Student: The target is small nuclear ribonucleoprotein G from Pentapetalae, a group of flowering plants. Its sequence is: MSRSGQPPDLKKYMDKQLQIKLNANRTVVGTLRGFDQFMNLVIDNTVEVNGDEKIDIGMVVIRGNSVVTVEALEPVPRGQ

The starting design is a 72-residue minibinder: QRIKAKSFEEAKKILDALFELNGGADVIPIPTSQPEKKKAYIELFRIFEEFRKDPAKEFDLTETMKKILANQ

The two are predicted to dock like this:
Amino acid sequence: MSRSGQPPDLKKYMDKQLQIKLNANRTVVGTLRGFDQFMNLVIDNTVEVNGDEKIDIGMVVIRGNSVVTVEALEPVPRGQ
Amino acid sequence: QRIKAKSFEEAKKILDALFELNGGADVIPIPTSQPEKKKAYIELFRIFEEFRKDPAKEFDLTETMKKILANQ
Repeated sequence: MSRSGQPPDLKKYMDKQLQIKLNANRTVVGTLRGFDQFMNLVIDNTVEVNGDEKIDIGMVVIRGNSVVTVEALEPVPRGQ
Repeated sequence: QRIKAKSFEEAKKILDALFELNGGADVIPIPTSQPEKKKAYIELFRIFEEFRKDPAKEFDLTETMKKILANQ
């Protein structure tokens, strides 16, 4: 049973490669280096994916309001 | 001037201000040619994580924000 209003706990995703979908159908892939309770993210080794094109954009700070989904591309610890 | 974060609301205001200073952008790239700015952004998020763990703790962000706001 889940409770609404709780921010997701991204701690288990630290240093994992993530696929992050943003507003306007933008997709980036990179390594999570930091986050806060508002889902603002610091992503390293970031590649923006546009169809068959992949553009390296380095390290970025992503506004939490723009994040639509976050998906781990590596196994993460089970549990909380 | 000293820049301190004493609450979640103050931390949010600081991050919102950074996005507004970058034109309201949703993604702020950190150029690889600016390693001190890269470190400063990582340090800022570490401080916010520490603040989440201990809300009564104060953090002095003055030097971190100087590096983030530098034009170099």

Where does it sit on the target?

Tutor: The site is mostly beta strand, centred on the target stretches from Arg33 to Asp44 and from Ile57 to Arg63. A binder strand pairs with the second stretch, and two binder helices lie against the surface beside it. Every structure and every effect on binding here comes from computation, not from measurement.

Student: The first round changes the binder's phenylalanine 19 to glycine. Its ring, on the first helix, rests against the target's Val61, Ile62 and Arg63. What happens?

Tutor: Predicted affinity falls, and the variant cannot be placed on the target with confidence. Glycine removes the ring and tends to loosen helices, so both effects may contribute. The starting design remains the parent sequence, the best so far, on which the next mutation is made.

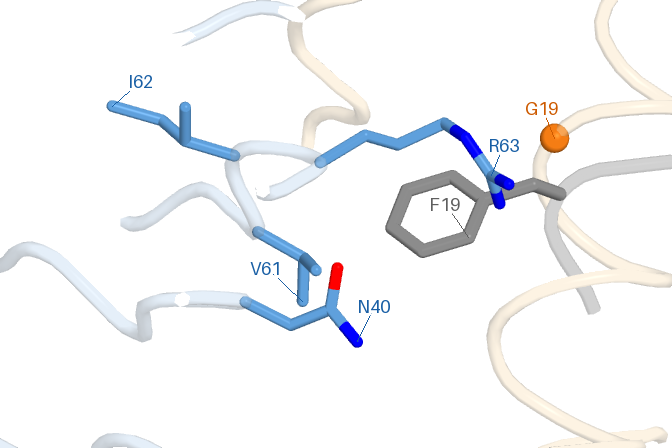
Phenylalanine 19 to glycine, with the old side chain in gray, the new residue in orange and the target's Asn40, Val61, Ile62 and Arg63 in blue. Throughout, dashed lines are the polar contacts of just the one model drawn; the text counts only contacts that most of the models share.

Student: In the binder's second helix, Ile42 touches the target's Met59. What about isoleucine 42 to proline?

Tutor: That is a poorer predicted binder, with no reliable bound arrangement. Proline cannot donate a backbone hydrogen bond, so it probably disturbs the helix.

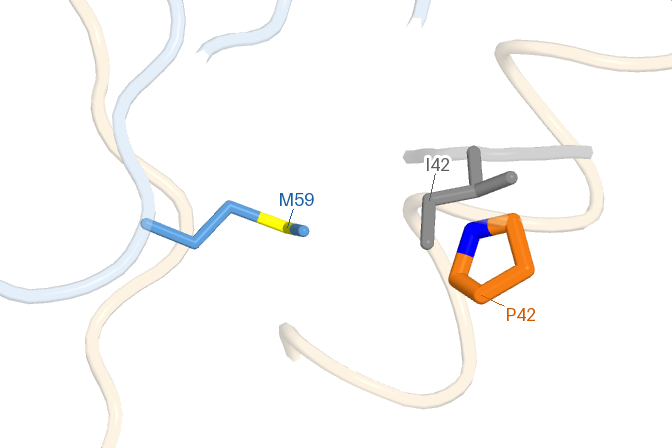
Isoleucine 42 to proline, overlaid on the parent's pose beside the target's Met59.

Student: The binder's loop residue Asp26 hydrogen bonds to the target's Ser66 and, backbone to backbone, to Arg63. How does aspartate 26 to methionine fare?

Tutor: Computed binding hardly moves, so the parent sequence stays. Methionine keeps the backbone bond and lies against the target's Asn23, Arg26 and Ser66. That packing may offset the lost hydrogen bond to the serine.

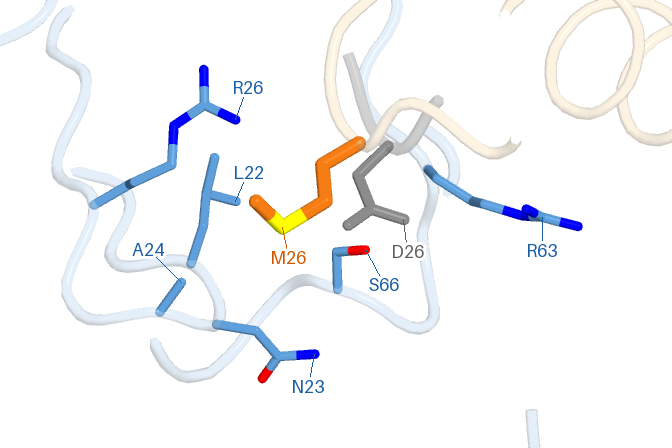
Aspartate 26 to methionine, near the target's Asn23, Arg26, Arg63 and Ser66.

Student: Next is threonine 32 to glutamate, at a binder loop position with no lasting target contact.

Tutor: The modelled interaction gets stronger, and this becomes the parent sequence. Glu32 sits near the target's Asp44, where like charges should repel, so the contacts don't explain the gain.

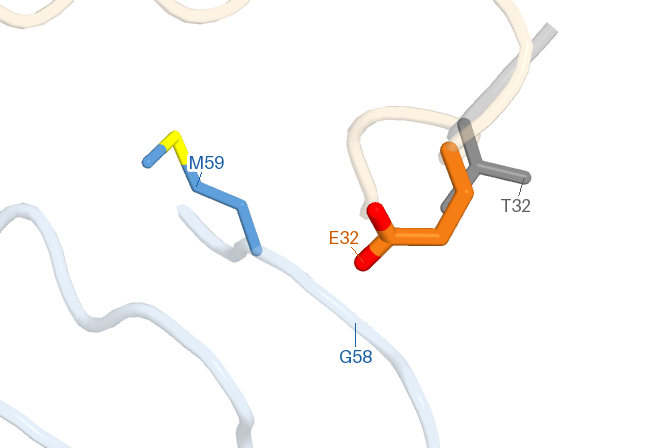
Threonine 32 to glutamate, with the target's Gly58 and Met59.

Student: Lys12, in the binder's first helix, leans on the target's Phe38. What does lysine 12 to arginine do?

Tutor: Predicted affinity is about level, and the mutation is left behind. Arginine meets the same ring, and presumably either long side chain can cover it.

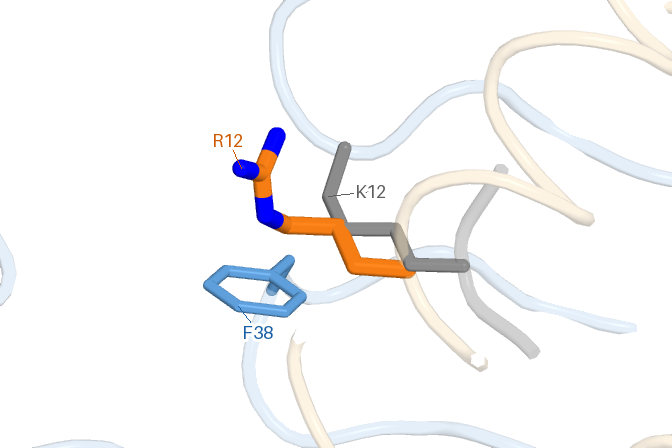
Lysine 12 to arginine, beside the target's Phe38.

Student: And lysine 38 to arginine, in the second helix? In the current parent sequence, that lysine lies against the target's Met59.

Tutor: It is expected to make little difference, so lysine stays. Arginine keeps that contact and forms a salt bridge with the target's Asp44. Lysine makes the same bridge in the starting design, so arginine may offer nothing new.

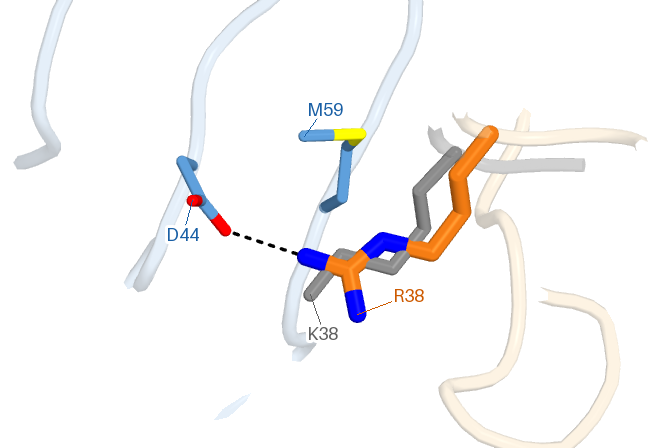
Lysine 38 to arginine, with the target's Asp44 and Met59.

Student: What about lysine 38 to histidine, at that same spot against the target's Met59?

Tutor: Computed binding goes down, although histidine still touches the methionine. Being shorter and mostly uncharged, it is probably less suited than lysine or arginine to the target's nearby Asp44.

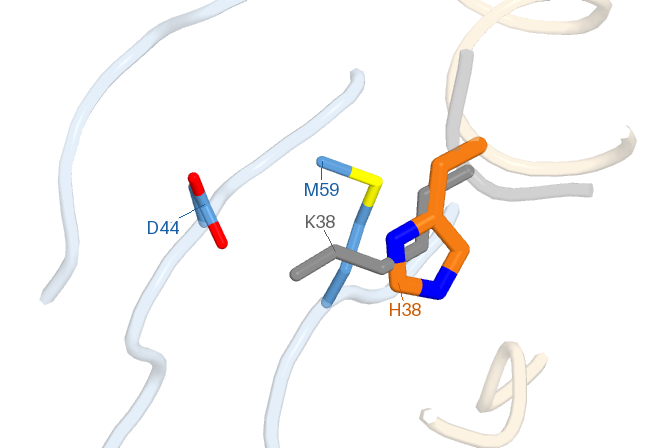
Lysine 38 to histidine, with the target's Asp44 and Met59.

Student: Phe45, in the binder's second helix, contacts the target's Gly34, Phe35, Asp36, Asn40, Leu41, Val42 and Val61. How does phenylalanine 45 to methionine turn out?

Tutor: It is expected to hurt. Methionine reaches much of the patch but misses the target's Leu41 and Val61, and the binder's Leu15 parts from the target's Asn40. A slim, flexible chain likely fills this space less well than a broad ring.

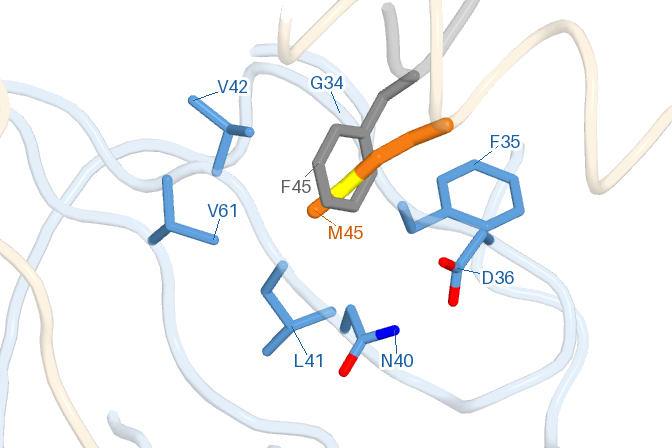
Phenylalanine 45 to methionine, among the target's Phe35, Asn40, Leu41, Val42 and Val61.

Student: Pro29, in the binder's strand, only grazes the target's Ile57, Met59 and Val60. What comes of proline 29 to glutamate?

Tutor: Predicted affinity rises, and the mutation joins Glu32 in the parent sequence. Glu29 rests on the target's Ile57. The binder's Ile28 now packs against the target's Val61, while the binder's Asp26 trades its hydrogen bond to the target's Ser66 for a salt bridge with Arg63. Removing proline may let the strand settle more closely.

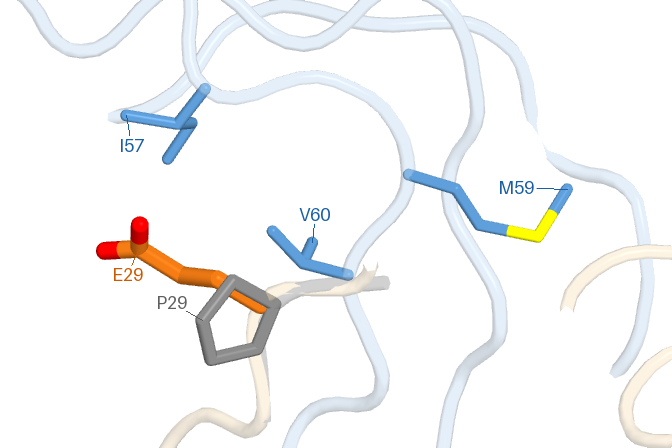
Proline 29 to glutamate, near the target's Ile57, Met59 and Val60.

Student: Lysine 12 to arginine comes up on this new parent sequence, with the lysine still on the target's Phe38. What is the result here?

Tutor: The modelled interaction is essentially unchanged, and lysine is retained. Arginine again lies on the ring, which suggests the two are interchangeable there.

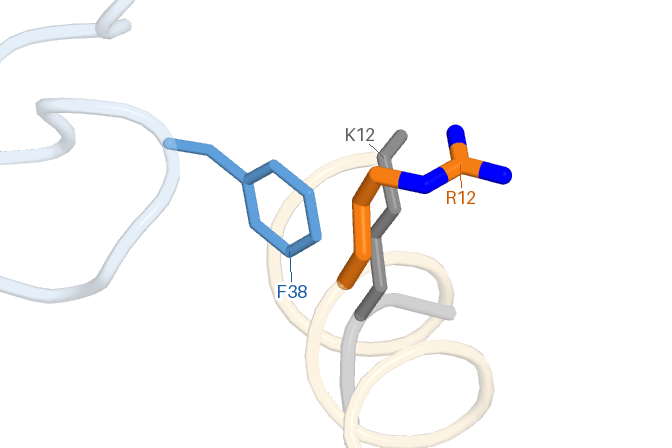
Lysine 12 to arginine, next to the target's Phe38.

Student: This round pairs glutamate 29 to lysine with lysine 38 to arginine. The glutamate touches the target's Ile57, and the binder's Lys38 meets the target's Met59 and bridges to Asp44.

Tutor: Computed binding holds steady, and neither is carried forward. Both new residues keep those contacts, while the binder's Asp26 switches its salt bridge from the target's Arg63 to Arg26. Charge at binder position 29 seems to matter little, though paired mutations could mask each other.

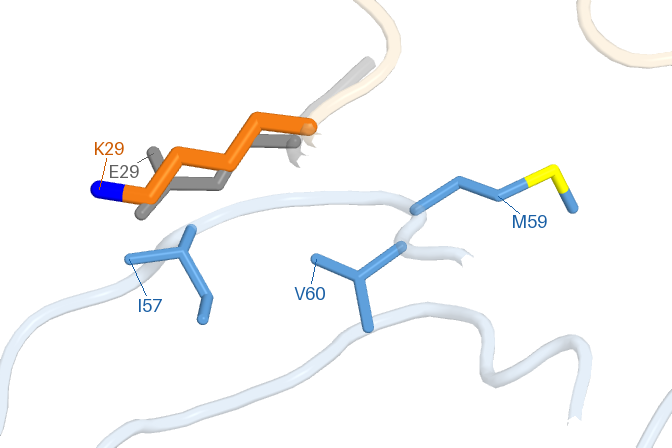
Glutamate 29 to lysine, with the target's Ile57, Met59 and Val60.

Student: What about phenylalanine 8 to leucine together with phenylalanine 19 to glutamate? Both are in the first helix, the former on the target's Gln37 and the latter on its Val61, Ile62 and Arg63.

Tutor: This is a far poorer predicted binder, and its position on the target is uncertain. Putting a charge against a largely nonpolar patch is a plausible cause, but the cost can't be divided between the two mutations.

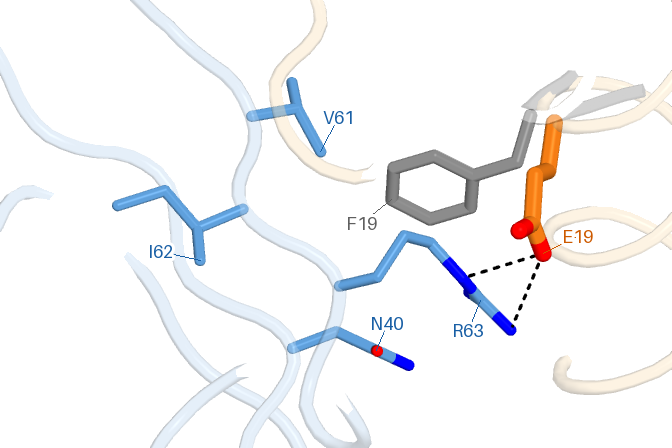
Phenylalanine 19 to glutamate, with the target's Asn40, Val61, Ile62 and Arg63.

Student: The binder's strand residue Ile30 packs against the target's Met59 and shares a backbone hydrogen bond with it. How does isoleucine 30 to methionine do?

Tutor: Predicted affinity falls sharply. Methionine keeps both interactions and even reaches the target's Val60 and Val61. Elsewhere, the binder's Asp26 loses its salt bridge to the target's Arg63, and the binder's Ile42 leaves the target's Arg33. The contacts hardly explain so large a drop, but beta-branched isoleucine may brace the strand better.

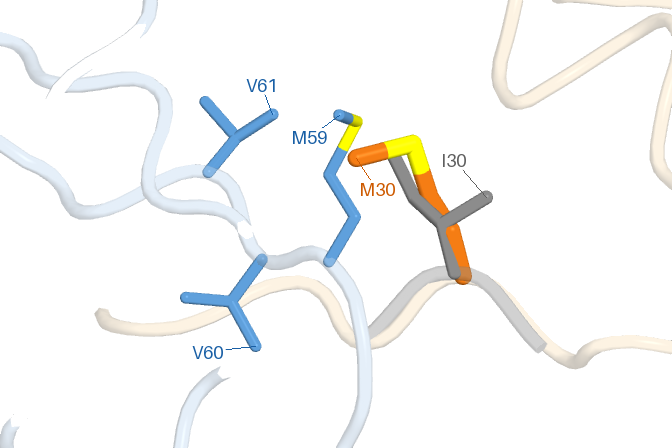
Isoleucine 30 to methionine, beside the target's Met59, Val60 and Val61.

Student: Then comes lysine 4 to isoleucine, in a binder loop, where the lysine has no persistent contact with the target.

Tutor: Computed binding goes up, so Ile4 enters the parent sequence. It makes no steady contact either, although the binder's Ala25 gains a backbone hydrogen bond to the target's Arg63. The effect may be indirect, through the binder's own fold.

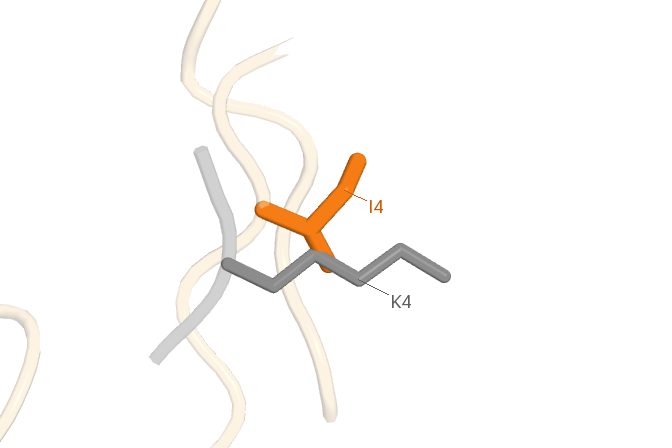
Lysine 4 to isoleucine, with no target residue near enough to draw.

Student: What of phenylalanine 8 to isoleucine plus phenylalanine 45 to valine? The first ring now touches the target's Gln37 and Phe38, and the second its Gly34, Phe35, Asn40, Leu41, Val42 and Val61.

Tutor: The modelled interaction gets weaker. Ile8 retains only the target's Phe38, and Val45 only its Phe35 and Val42. The smaller side chains probably leave surface uncovered, though neither can be blamed alone.

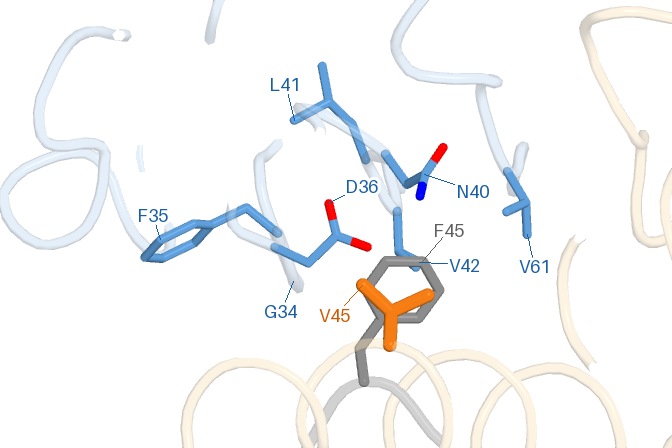
Phenylalanine 45 to valine, among the target's Phe35, Asn40, Leu41, Val42 and Val61.

Student: Now phenylalanine 45 to valine, on that same patch, comes with glutamate 20 to lysine. Glu20, in the binder's first helix, forms a salt bridge with the target's Arg63.

Tutor: Together they are expected to hurt a great deal. Lys20 scarcely reaches the arginine, and Val45 touches just the target's Gly34, Phe35 and Val42. Losing a charge pair likely compounds the thinner packing.

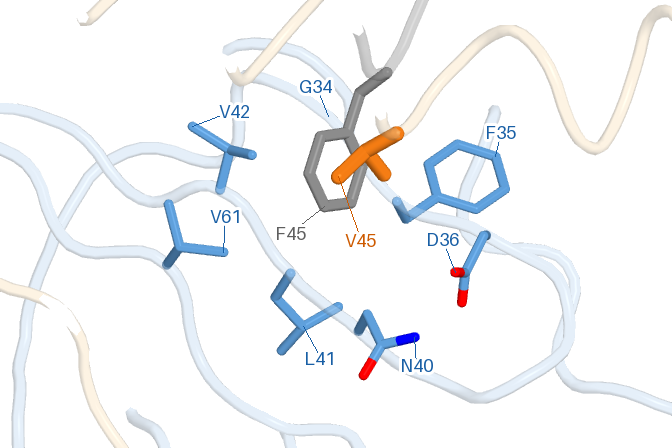
Phenylalanine 45 to valine, with the target's Gly34, Phe35, Asn40, Val42 and Val61.

Student: In the second helix, phenylalanine 48 to methionine is paired with phenylalanine 51 to leucine. The former touches the target's Asp36, and the latter has no regular partner on the target.

Tutor: That is a better predicted binder, and both mutations pass into the parent sequence. Met48 still touches the aspartate, and Leu51 stays off the interface. The contacts show neither why it improves nor which mutation is responsible.

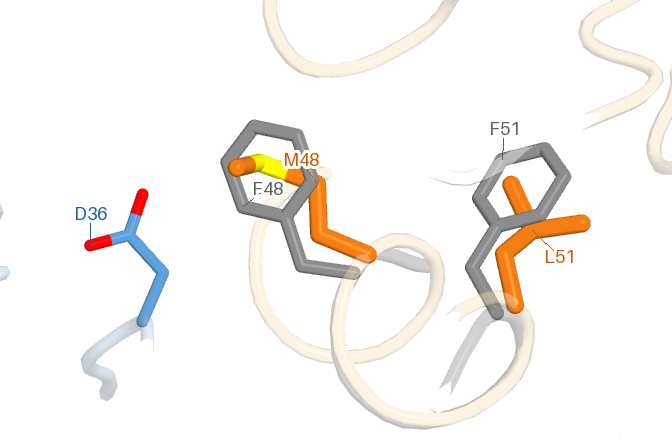
Phenylalanine 48 to methionine and phenylalanine 51 to leucine, with the target's Asp36.

Student: How about phenylalanine 19 to arginine with glycine 24 to glutamate? The ring covers the target's Val61, Ile62 and Arg63, while the glycine, in a loop, just brushes that arginine.

Tutor: Computed binding goes down steeply. Arg19 touches only the target's Arg63, setting like charges together, and Glu24 remains marginal. The binder's Glu20 and Ala25 also lose their bonds to that target arginine. Lost nonpolar packing would fit every replacement of the binder's Phe19, though Glu24 may share the blame here.

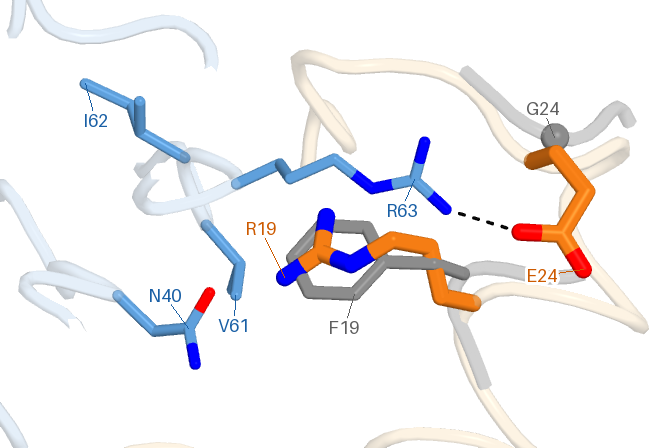
Phenylalanine 19 to arginine and glycine 24 to glutamate, near the target's Asn40, Val61, Ile62 and Arg63.

Student: And glutamate 29 to arginine? That strand glutamate rests on the target's Ile57, close to its similarly charged Glu48.

Tutor: Predicted affinity stays about the same, so glutamate remains. Arginine keeps the packing and removes the like-charge pairing, while the binder's Asp26 again shifts its salt bridge to the target's Arg26. With either charge tolerated, the earlier gain here probably comes from removing proline.

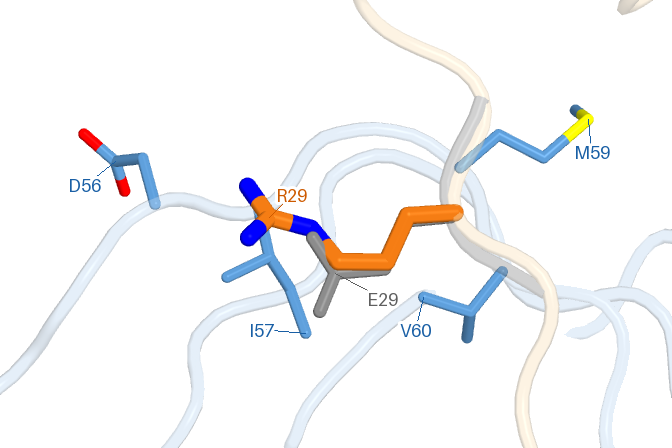
Glutamate 29 to arginine, with the target's Asp56, Ile57, Met59 and Val60.

Student: Which design is best overall?

Tutor: The one combining lysine 4 to isoleucine, proline 29 to glutamate, threonine 32 to glutamate, phenylalanine 48 to methionine and phenylalanine 51 to leucine. It is a far better predicted binder than the start, with a confidently modelled interface: QRIIAKSFEEAKKILDALFELNGGADVIEIPESQPEKKKAYIELFRIMEELRKDPAKEFDLTETMKKILANQ

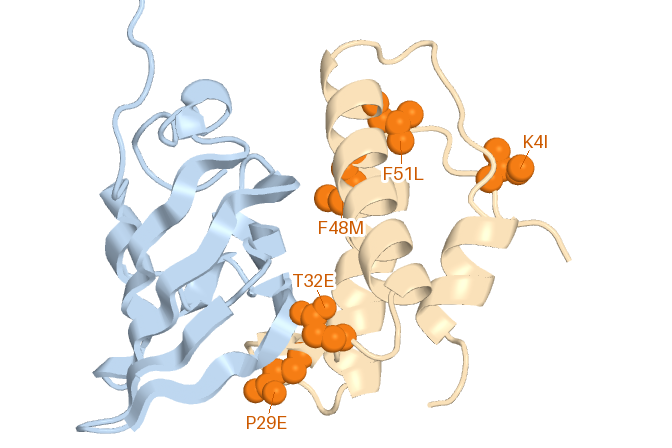
The whole final complex, with the target in pale blue, the binder in pale orange and side chains that differ from the start as orange spheres.

Student: So what does this target want from a binder?

Tutor: The predictions favor a binder whose residues 26, 28 and 30 pair backbone to backbone with the target's Arg63, Val61 and Met59, with isoleucine at binder position 30 and no proline at 29. They also favor large aromatic side chains from the helices: Phe19 over the target's Val61 to Arg63, and Phe45 on the patch around its Phe35 and Val42.

Around that core, a long, positive side chain at binder position 38 suits the target's Asp44, and glutamate at 20 appears to suit its Arg63. Binder positions 12 and 26 tolerate the alternatives tried. Ile4, Glu32 and the Met48 and Leu51 pair are favored in the binder too, for reasons the contacts leave open.

For predicted affinity, avoid shrinking or charging the binder's Phe19, shrinking its Phe45, or placing methionine at 30, histidine at 38 or proline in the helix at 42.